# Mutating a minibinder against bile-acid 7-alpha-dehydratase

The target was bile-acid 7-alpha-dehydratase from Mycobacteriaceae.

Target sequence: MSDPTEPTTWDEIEAVRQLKARYFRHLDTKDWEAWRDLFADDVVGTFDNAVATEGADAAGQTWVGVDELVTSIRGVLEGCTTVHHGHTPEIVLESPTTATGIWAMADIVDFPGGHTLTGAGHYHETYTKTAGQWRIQSIHLTRTRMAFTQAEGAHAHLG

Starting minibinder: MTFEEQKQEVIEFMESHGVDIDDEIKESKNFSELIYHALDKLKKNKDSKLTEEELFEFIARFLP

Every structure and binding outcome described here came from a computational prediction, and none was measured.

## Step 1: V19->H + F56->I + A60->W

Binder V19 sat in a loop, and F56 and A60 in helix 4. None had assignable contacts, because the starting design could not be placed reliably on the target.

The variant underperformed the start in silico. Its placement was also uncertain, so contacts offered no explanation, and the start remained the incumbent.

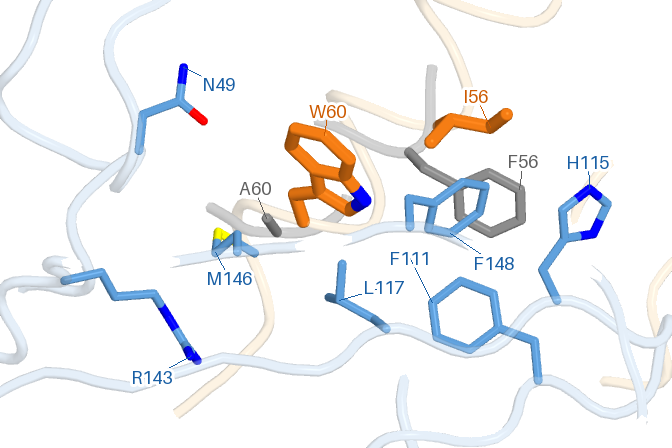
Binder A60->W and F56->I with target F111, R143, M146 and F148, showing old side chains in gray, new ones in orange and target residues in blue. In every panel, a dashed line is a polar contact in that particular model; the text follows the consensus of the predictions, so the two can differ.

## Step 2: F31->P

This mutation replaced an aromatic residue in binder helix 3, again with no known partners.

It was superior by the score and became the incumbent. The binder now had a defined pose, with P31 grazing target T71 and G75. Such light contact hardly explained the gain, though proline may have helped by stiffening the backbone or removing an awkward ring.

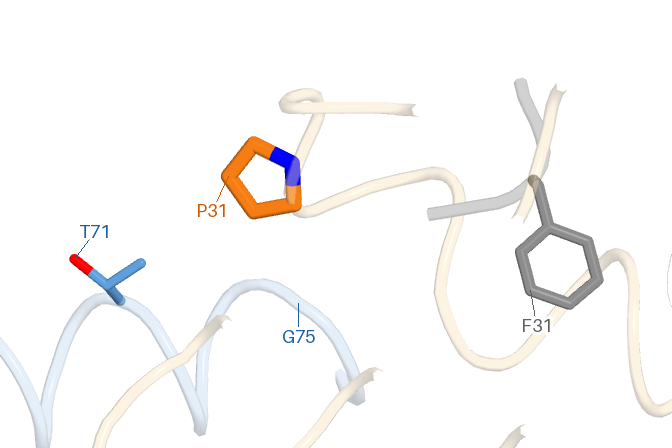
Binder F31->P with target T71 and G75, the two binders superimposed.

## Step 3: E52->L + R61->L

In binder helix 4, E52 lay against target H115 and hydrogen-bonded to it, while R61 rested on target Q61.

The pair underperformed in silico and was dropped. No dependable pose remained. Leucine's side chain cannot hydrogen-bond, so it plausibly suited these polar partners poorly, though either mutation could have been responsible.

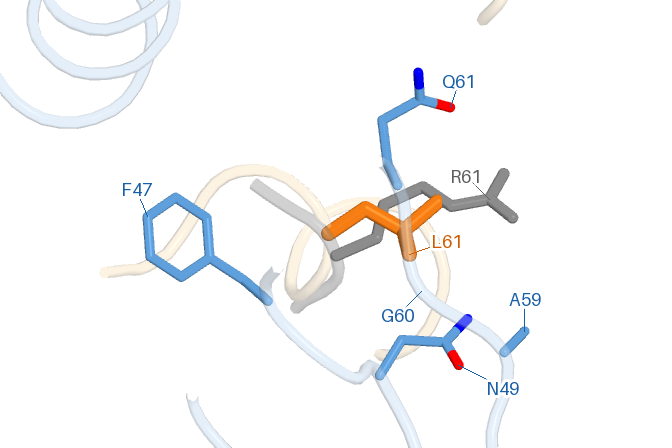
Binder R61->L with target N49, G60 and Q61.

## Step 4: K43->E + F56->M + A60->T

Binder K43, in helix 3, only brushed target G113. F56 nestled against target F111, H115 and F148, and A60 met target M146.

By the score, this variant was far inferior to the incumbent, which stayed. The model could no longer place the binder. A charge reversal had coincided with two changes at hydrophobic contacts, and their effects could not be separated.

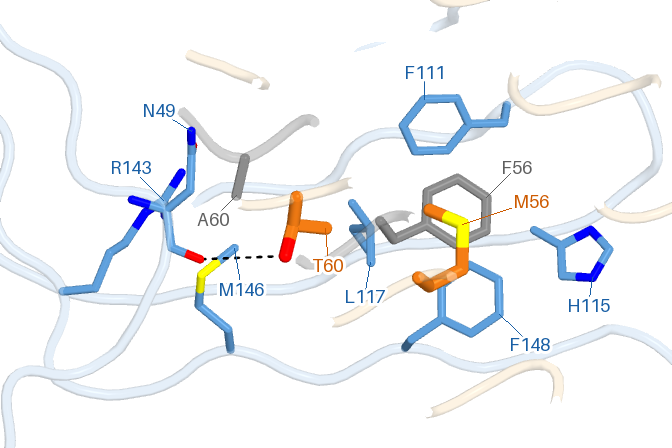
Binder F56->M and A60->T with target F111, H115, M146 and F148.

## Step 5: P31->F + F56->M + A60->L

Binder P31 lightly touched target T71 and G75. F56 and A60 still faced the target's aromatic cluster and M146, respectively.

The combination underperformed heavily in silico and was discarded. Its position on the target was unresolved. Undoing the helpful proline was one likely cause, although a larger residue at 60 or the lost ring at 56 could have contributed.

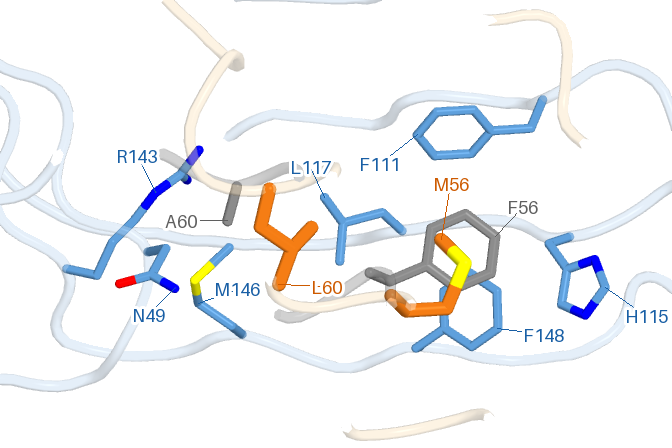
Binder A60->L and F56->M with target F111, L117, M146 and F148.

## Step 6: F62->L

Binder F62, late in helix 4, lay against target Q61, W63 and V76.

This mutation alone proved far inferior by the score and was rejected. The binder lost its defined pose. Leucine kept the hydrophobic character, which suggested that the size or flat face of the ring mattered beside the target's tryptophan.

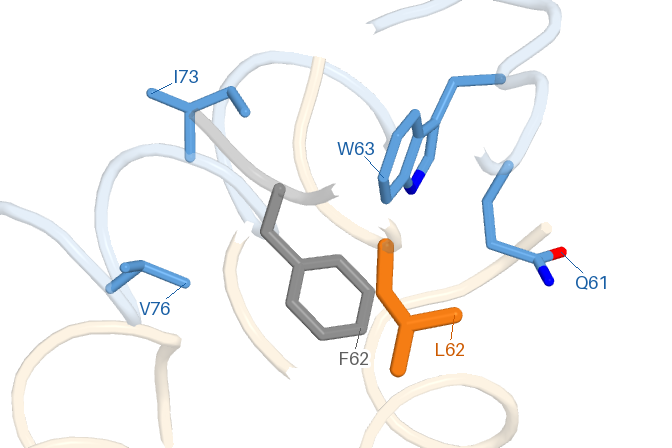
Binder F62->L with target Q61, W63 and V76, the two binders superimposed.

## Step 7: E9->K + I35->V + R61->K

Binder E9, in helix 1, skimmed target Q61, which binder R61 also contacted. I35, in helix 3, leaned on target V76.

The incumbent outperformed this variant in silico and was retained. No trustworthy contacts emerged. Valine may have left a gap, lysine offers fewer hydrogen-bonding options than arginine, and position 9 had reversed charge, but none was tested alone.

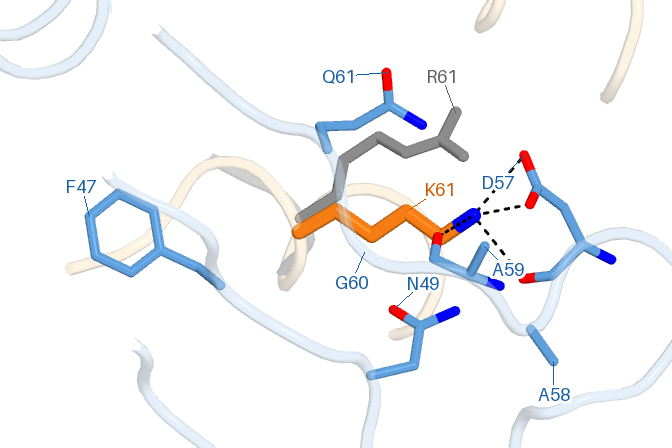
Binder R61->K with target N49, G60 and Q61.

## Step 8: S32->N + F56->N

Binder S32, in helix 3, touched target E78, while F56 sat among target F111, H115 and F148.

The result was far inferior by the score, and neither mutation was kept. The docking became uncertain. A small polar amide was probably a poor match for the aromatic patch, though the change at 32 may have shared the blame.

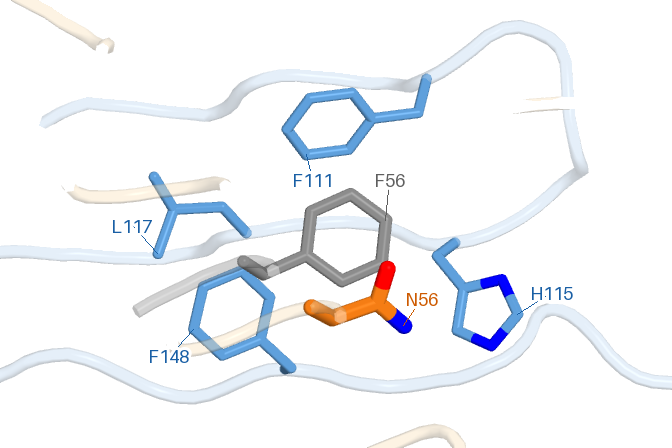
Binder F56->N with target F111, H115, L117 and F148.

## Step 9: S32->T + A60->T

These mutations put threonine at two small binder positions, S32 beside target E78 and A60 beside target M146.

In silico the variant underperformed by a wide margin, leaving the incumbent unchanged. It had no settled pose. Threonine's branch close to the backbone might have crowded either site in this particular arrangement.

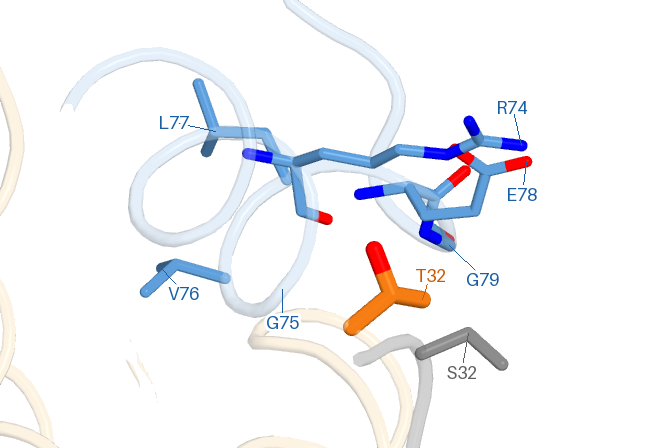
Binder S32->T with target G75, V76 and E78, the two binders superimposed.

## Step 10: E52->Q

Binder E52 rested against target H115 and formed a hydrogen bond with it.

Although the shape changed little, the mutant was far inferior by the score and was set aside. Its placement became unreliable. Together with step 3, this suggested that the pose depended on a carboxylate next to the histidine, for which a neutral amide could not substitute.

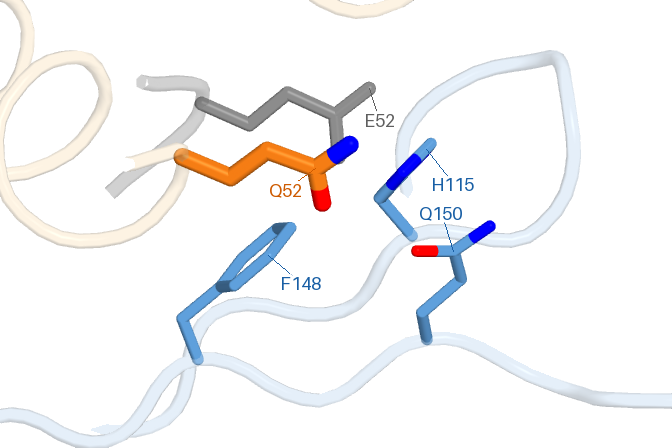
Binder E52->Q with target H115, F148 and Q150.

## Step 11: F56->M + E57->A + A60->T

All three sites lay in binder helix 4. F56 contacted target F111, H115 and F148, E57 just reached target N49, and A60 touched target M146.

This variant outperformed the incumbent by a wide margin in silico and replaced it.

The pose shifted. Binder M56 fitted against target F111, L117, M146 and F148. A57 touched target M146 and made a backbone-to-backbone hydrogen bond with target A50. T60 hydrogen-bonded to the backbone of target D48 and A50, and lay against target R143, bonding to it through its own backbone.

Elsewhere, binder P31 gained contact with target V76, and S32 with P112. Binder M1 gave up target T62 and W63 and gained a backbone hydrogen bond to S72, while binder T2 left target E68.

F56->M and A60->T had both appeared in step 4, with K43->E instead of E57->A. Trimming E57 may have let the helix approach the target's D48 to A50 loop, where threonine could satisfy backbone groups. No variant isolated E57->A, however, so the gain belonged to the combination.

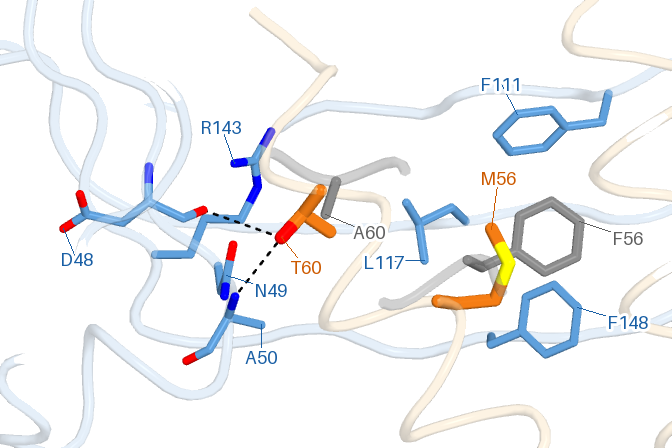
Binder A60->T and F56->M with target D48, A50, F111, L117, R143 and F148.

## Step 12: P64->K

The binder's C-terminal P64 sat in a pocket of target L27, F47, I73 and L77, with its backbone hydrogen-bonded to target H84.

Lysine was far inferior by the score, so proline stayed. The model lost track of the pose. A long, charged side chain was probably costly to bury in a hydrophobic pocket that had accommodated a compact ring.

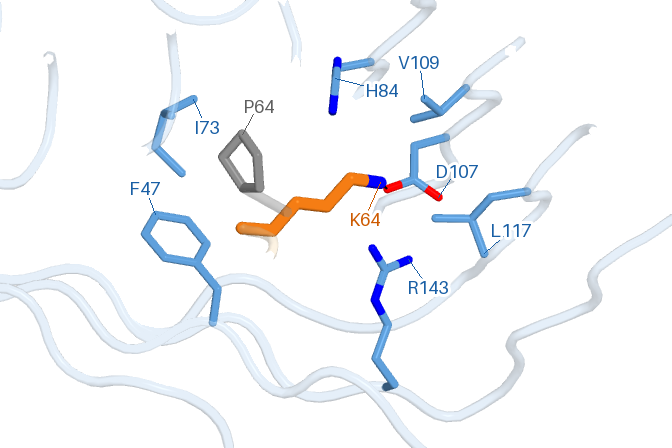
Binder P64->K with target F47, I73, H84 and R143.

## Step 13: F58->V + R61->W + L63->A

Binder F58 only grazed target N49. R61 lay along target N49, G60 and Q61, hydrogen-bonding to N49 and the G60 backbone. L63, in the binder's tail, made a backbone hydrogen bond to target R143.

The trio underperformed badly in silico and was not carried forward. No clear binding mode survived. Tryptophan was unlikely to reproduce arginine's hydrogen bonds, and shrinking two hydrophobic side chains may also have loosened the binder's own structure.

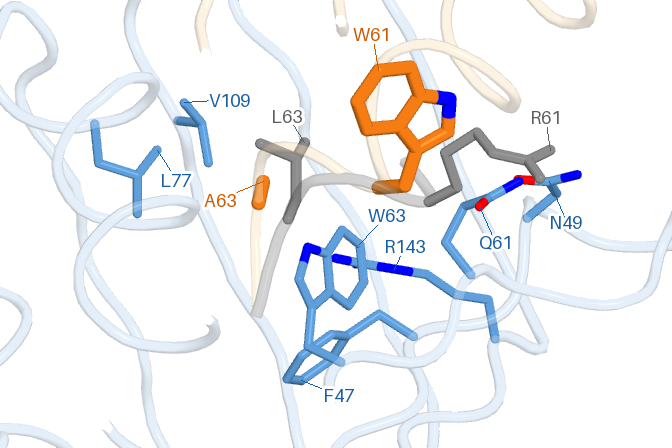
Binder R61->W and L63->A with target F47, N49, Q61 and R143.

## Step 14: L39->G + T60->Y + P64->M

Binder L39, in helix 3, covered target H115 and F148. T60 bonded to target D48, A50 and R143, and P64 occupied the hydrophobic pocket.

The score put this variant far below the incumbent, which was kept. It could not be docked convincingly. Each mutation had a plausible cost: glycine removed a contact and tends to weaken helices, tyrosine was bulky for the threonine site, and methionine lacked proline's rigidity.

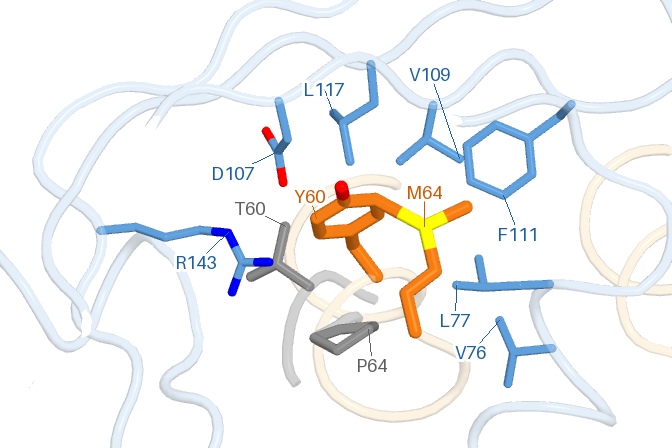
Binder T60->Y and P64->M with target L77, F111, L117 and R143, the two binders superimposed.

## Step 15: E9->Q + M14->I

Both sites were in binder helix 1. E9 made glancing contact with target Q61, and M14 had no consistent target partner.

The pair was superior by the score and became the incumbent. Binder Q9 hydrogen-bonded to target Q61, while I14 still had no regular contact. Binder F62 gained contact with target V76, although binder E5 came close to the like-charged target E68. The amide pairing may have helped, but an internal effect of I14 could not be excluded.

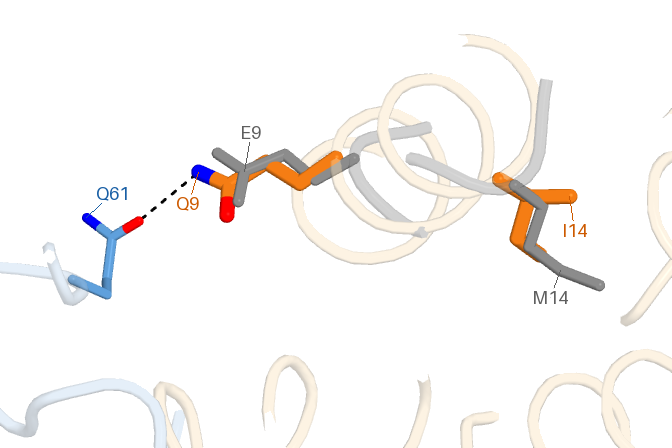
Binder E9->Q and M14->I with target Q61.

## Step 16: S32->T + D40->E + K43->E + E52->Q

In binder helix 3, S32 touched target P112, while D40 and K43 made no lasting target contacts. E52 now rested on target F148 and no longer bonded to H115.

This set outperformed the incumbent in silico, and all four mutations were kept. T32 and Q52 retained the same partners, and E40 and E43 gained none. The close approach of binder E5 to target E68 disappeared, perhaps easing repulsion, but the contacts did not single out a cause.

Three of these mutations had appeared in losing variants before the pose shifted. E52->Q was probably tolerable now because the residue had stopped serving as the histidine's partner.

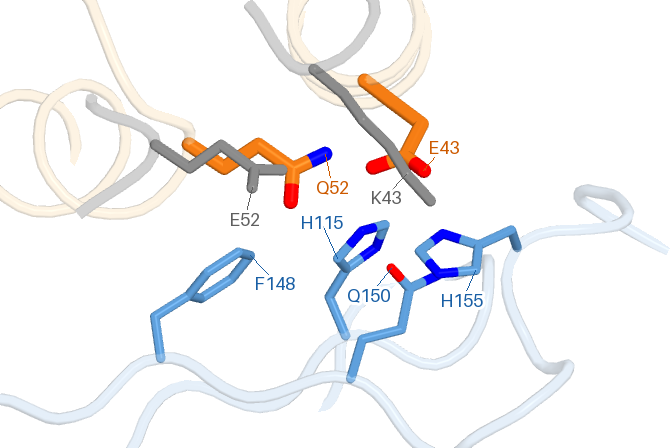
Binder E52->Q and K43->E with target H115, F148 and Q150.

## Step 17: R61->Q

Binder R61 still stretched along target N49, G60 and Q61, with hydrogen bonds to N49 and the G60 backbone.

Glutamine was inferior by the score, and arginine was retained. The new side chain touched only target G60 and made neither bond. Binder T60 also lost its bond to the target D48 backbone and its contact with L117. Arginine's reach and multiple donors therefore seemed to steady the neighboring residue too, consistent with the losses in variants carrying leucine, lysine or tryptophan here.

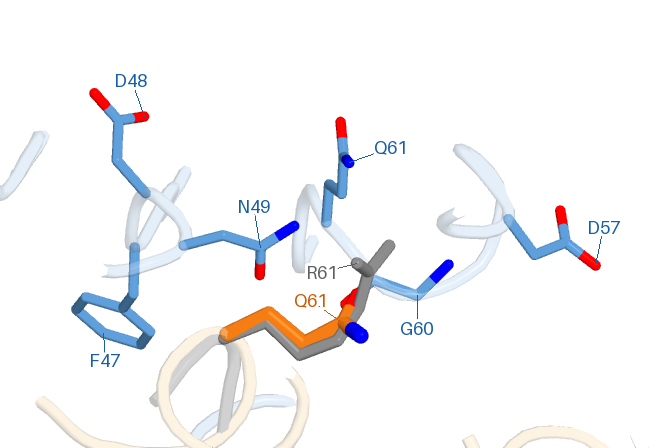
Binder R61->Q with target D48, N49, G60 and Q61.

## The best design and what the target favors

The best design came from step 16 and carried the mutations of steps 2, 11, 15 and 16. It far outperformed the start in silico, with a confidently predicted interface.

Final sequence: MTFEEQKQQVIEFIESHGVDIDDEIKESKNPTELIYHALEKLEKNKDSKLTQEELMAFITRFLP

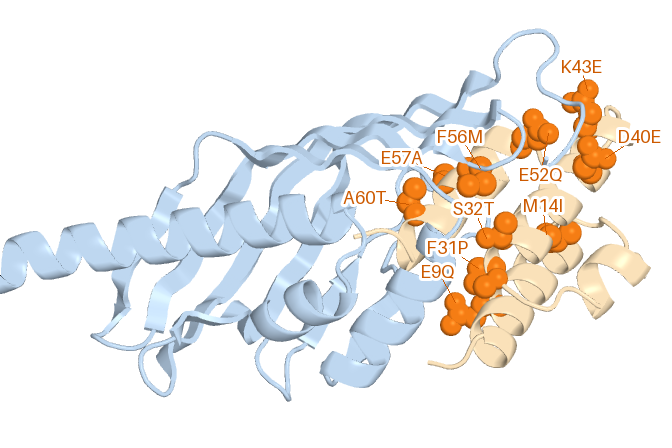
The whole final complex, with the target in pale blue, the binder in pale orange and side chains that differ from the start as orange spheres.

The predictions favored an interface carried mainly by binder helix 4 and its tail. Compact, nonpolar P64 filled the pocket of target L27, W35, F47, I73 and L77. Small A57 and hydroxyl-bearing T60 bonded to the backbone of the target's D48 to A50 loop, and long, polar R61 engaged target N49 and G60. The backbones of binder T60 and L63 bonded to target R143, and aromatic F62 met target W63.

Hydrophobic binder residues I35, L39 and M56 together covered the patch formed by target F111, H115, L117 and F148. At the edges, the predictions favored binder P31 against target G75 and V76, and an amide at binder position 9 beside target Q61.

They disfavored lysine in the terminal pocket, replacing R61 and, in the earlier pose, swapping F62 for leucine. Bulky residues at 60, a small polar residue at 56 and glycine at 39 also looked unfavorable, though these were tested only alongside other mutations. The preference at 52 appeared to depend on the pose, with glutamate favored while it bonded to target H115 and glutamine acceptable beside F148.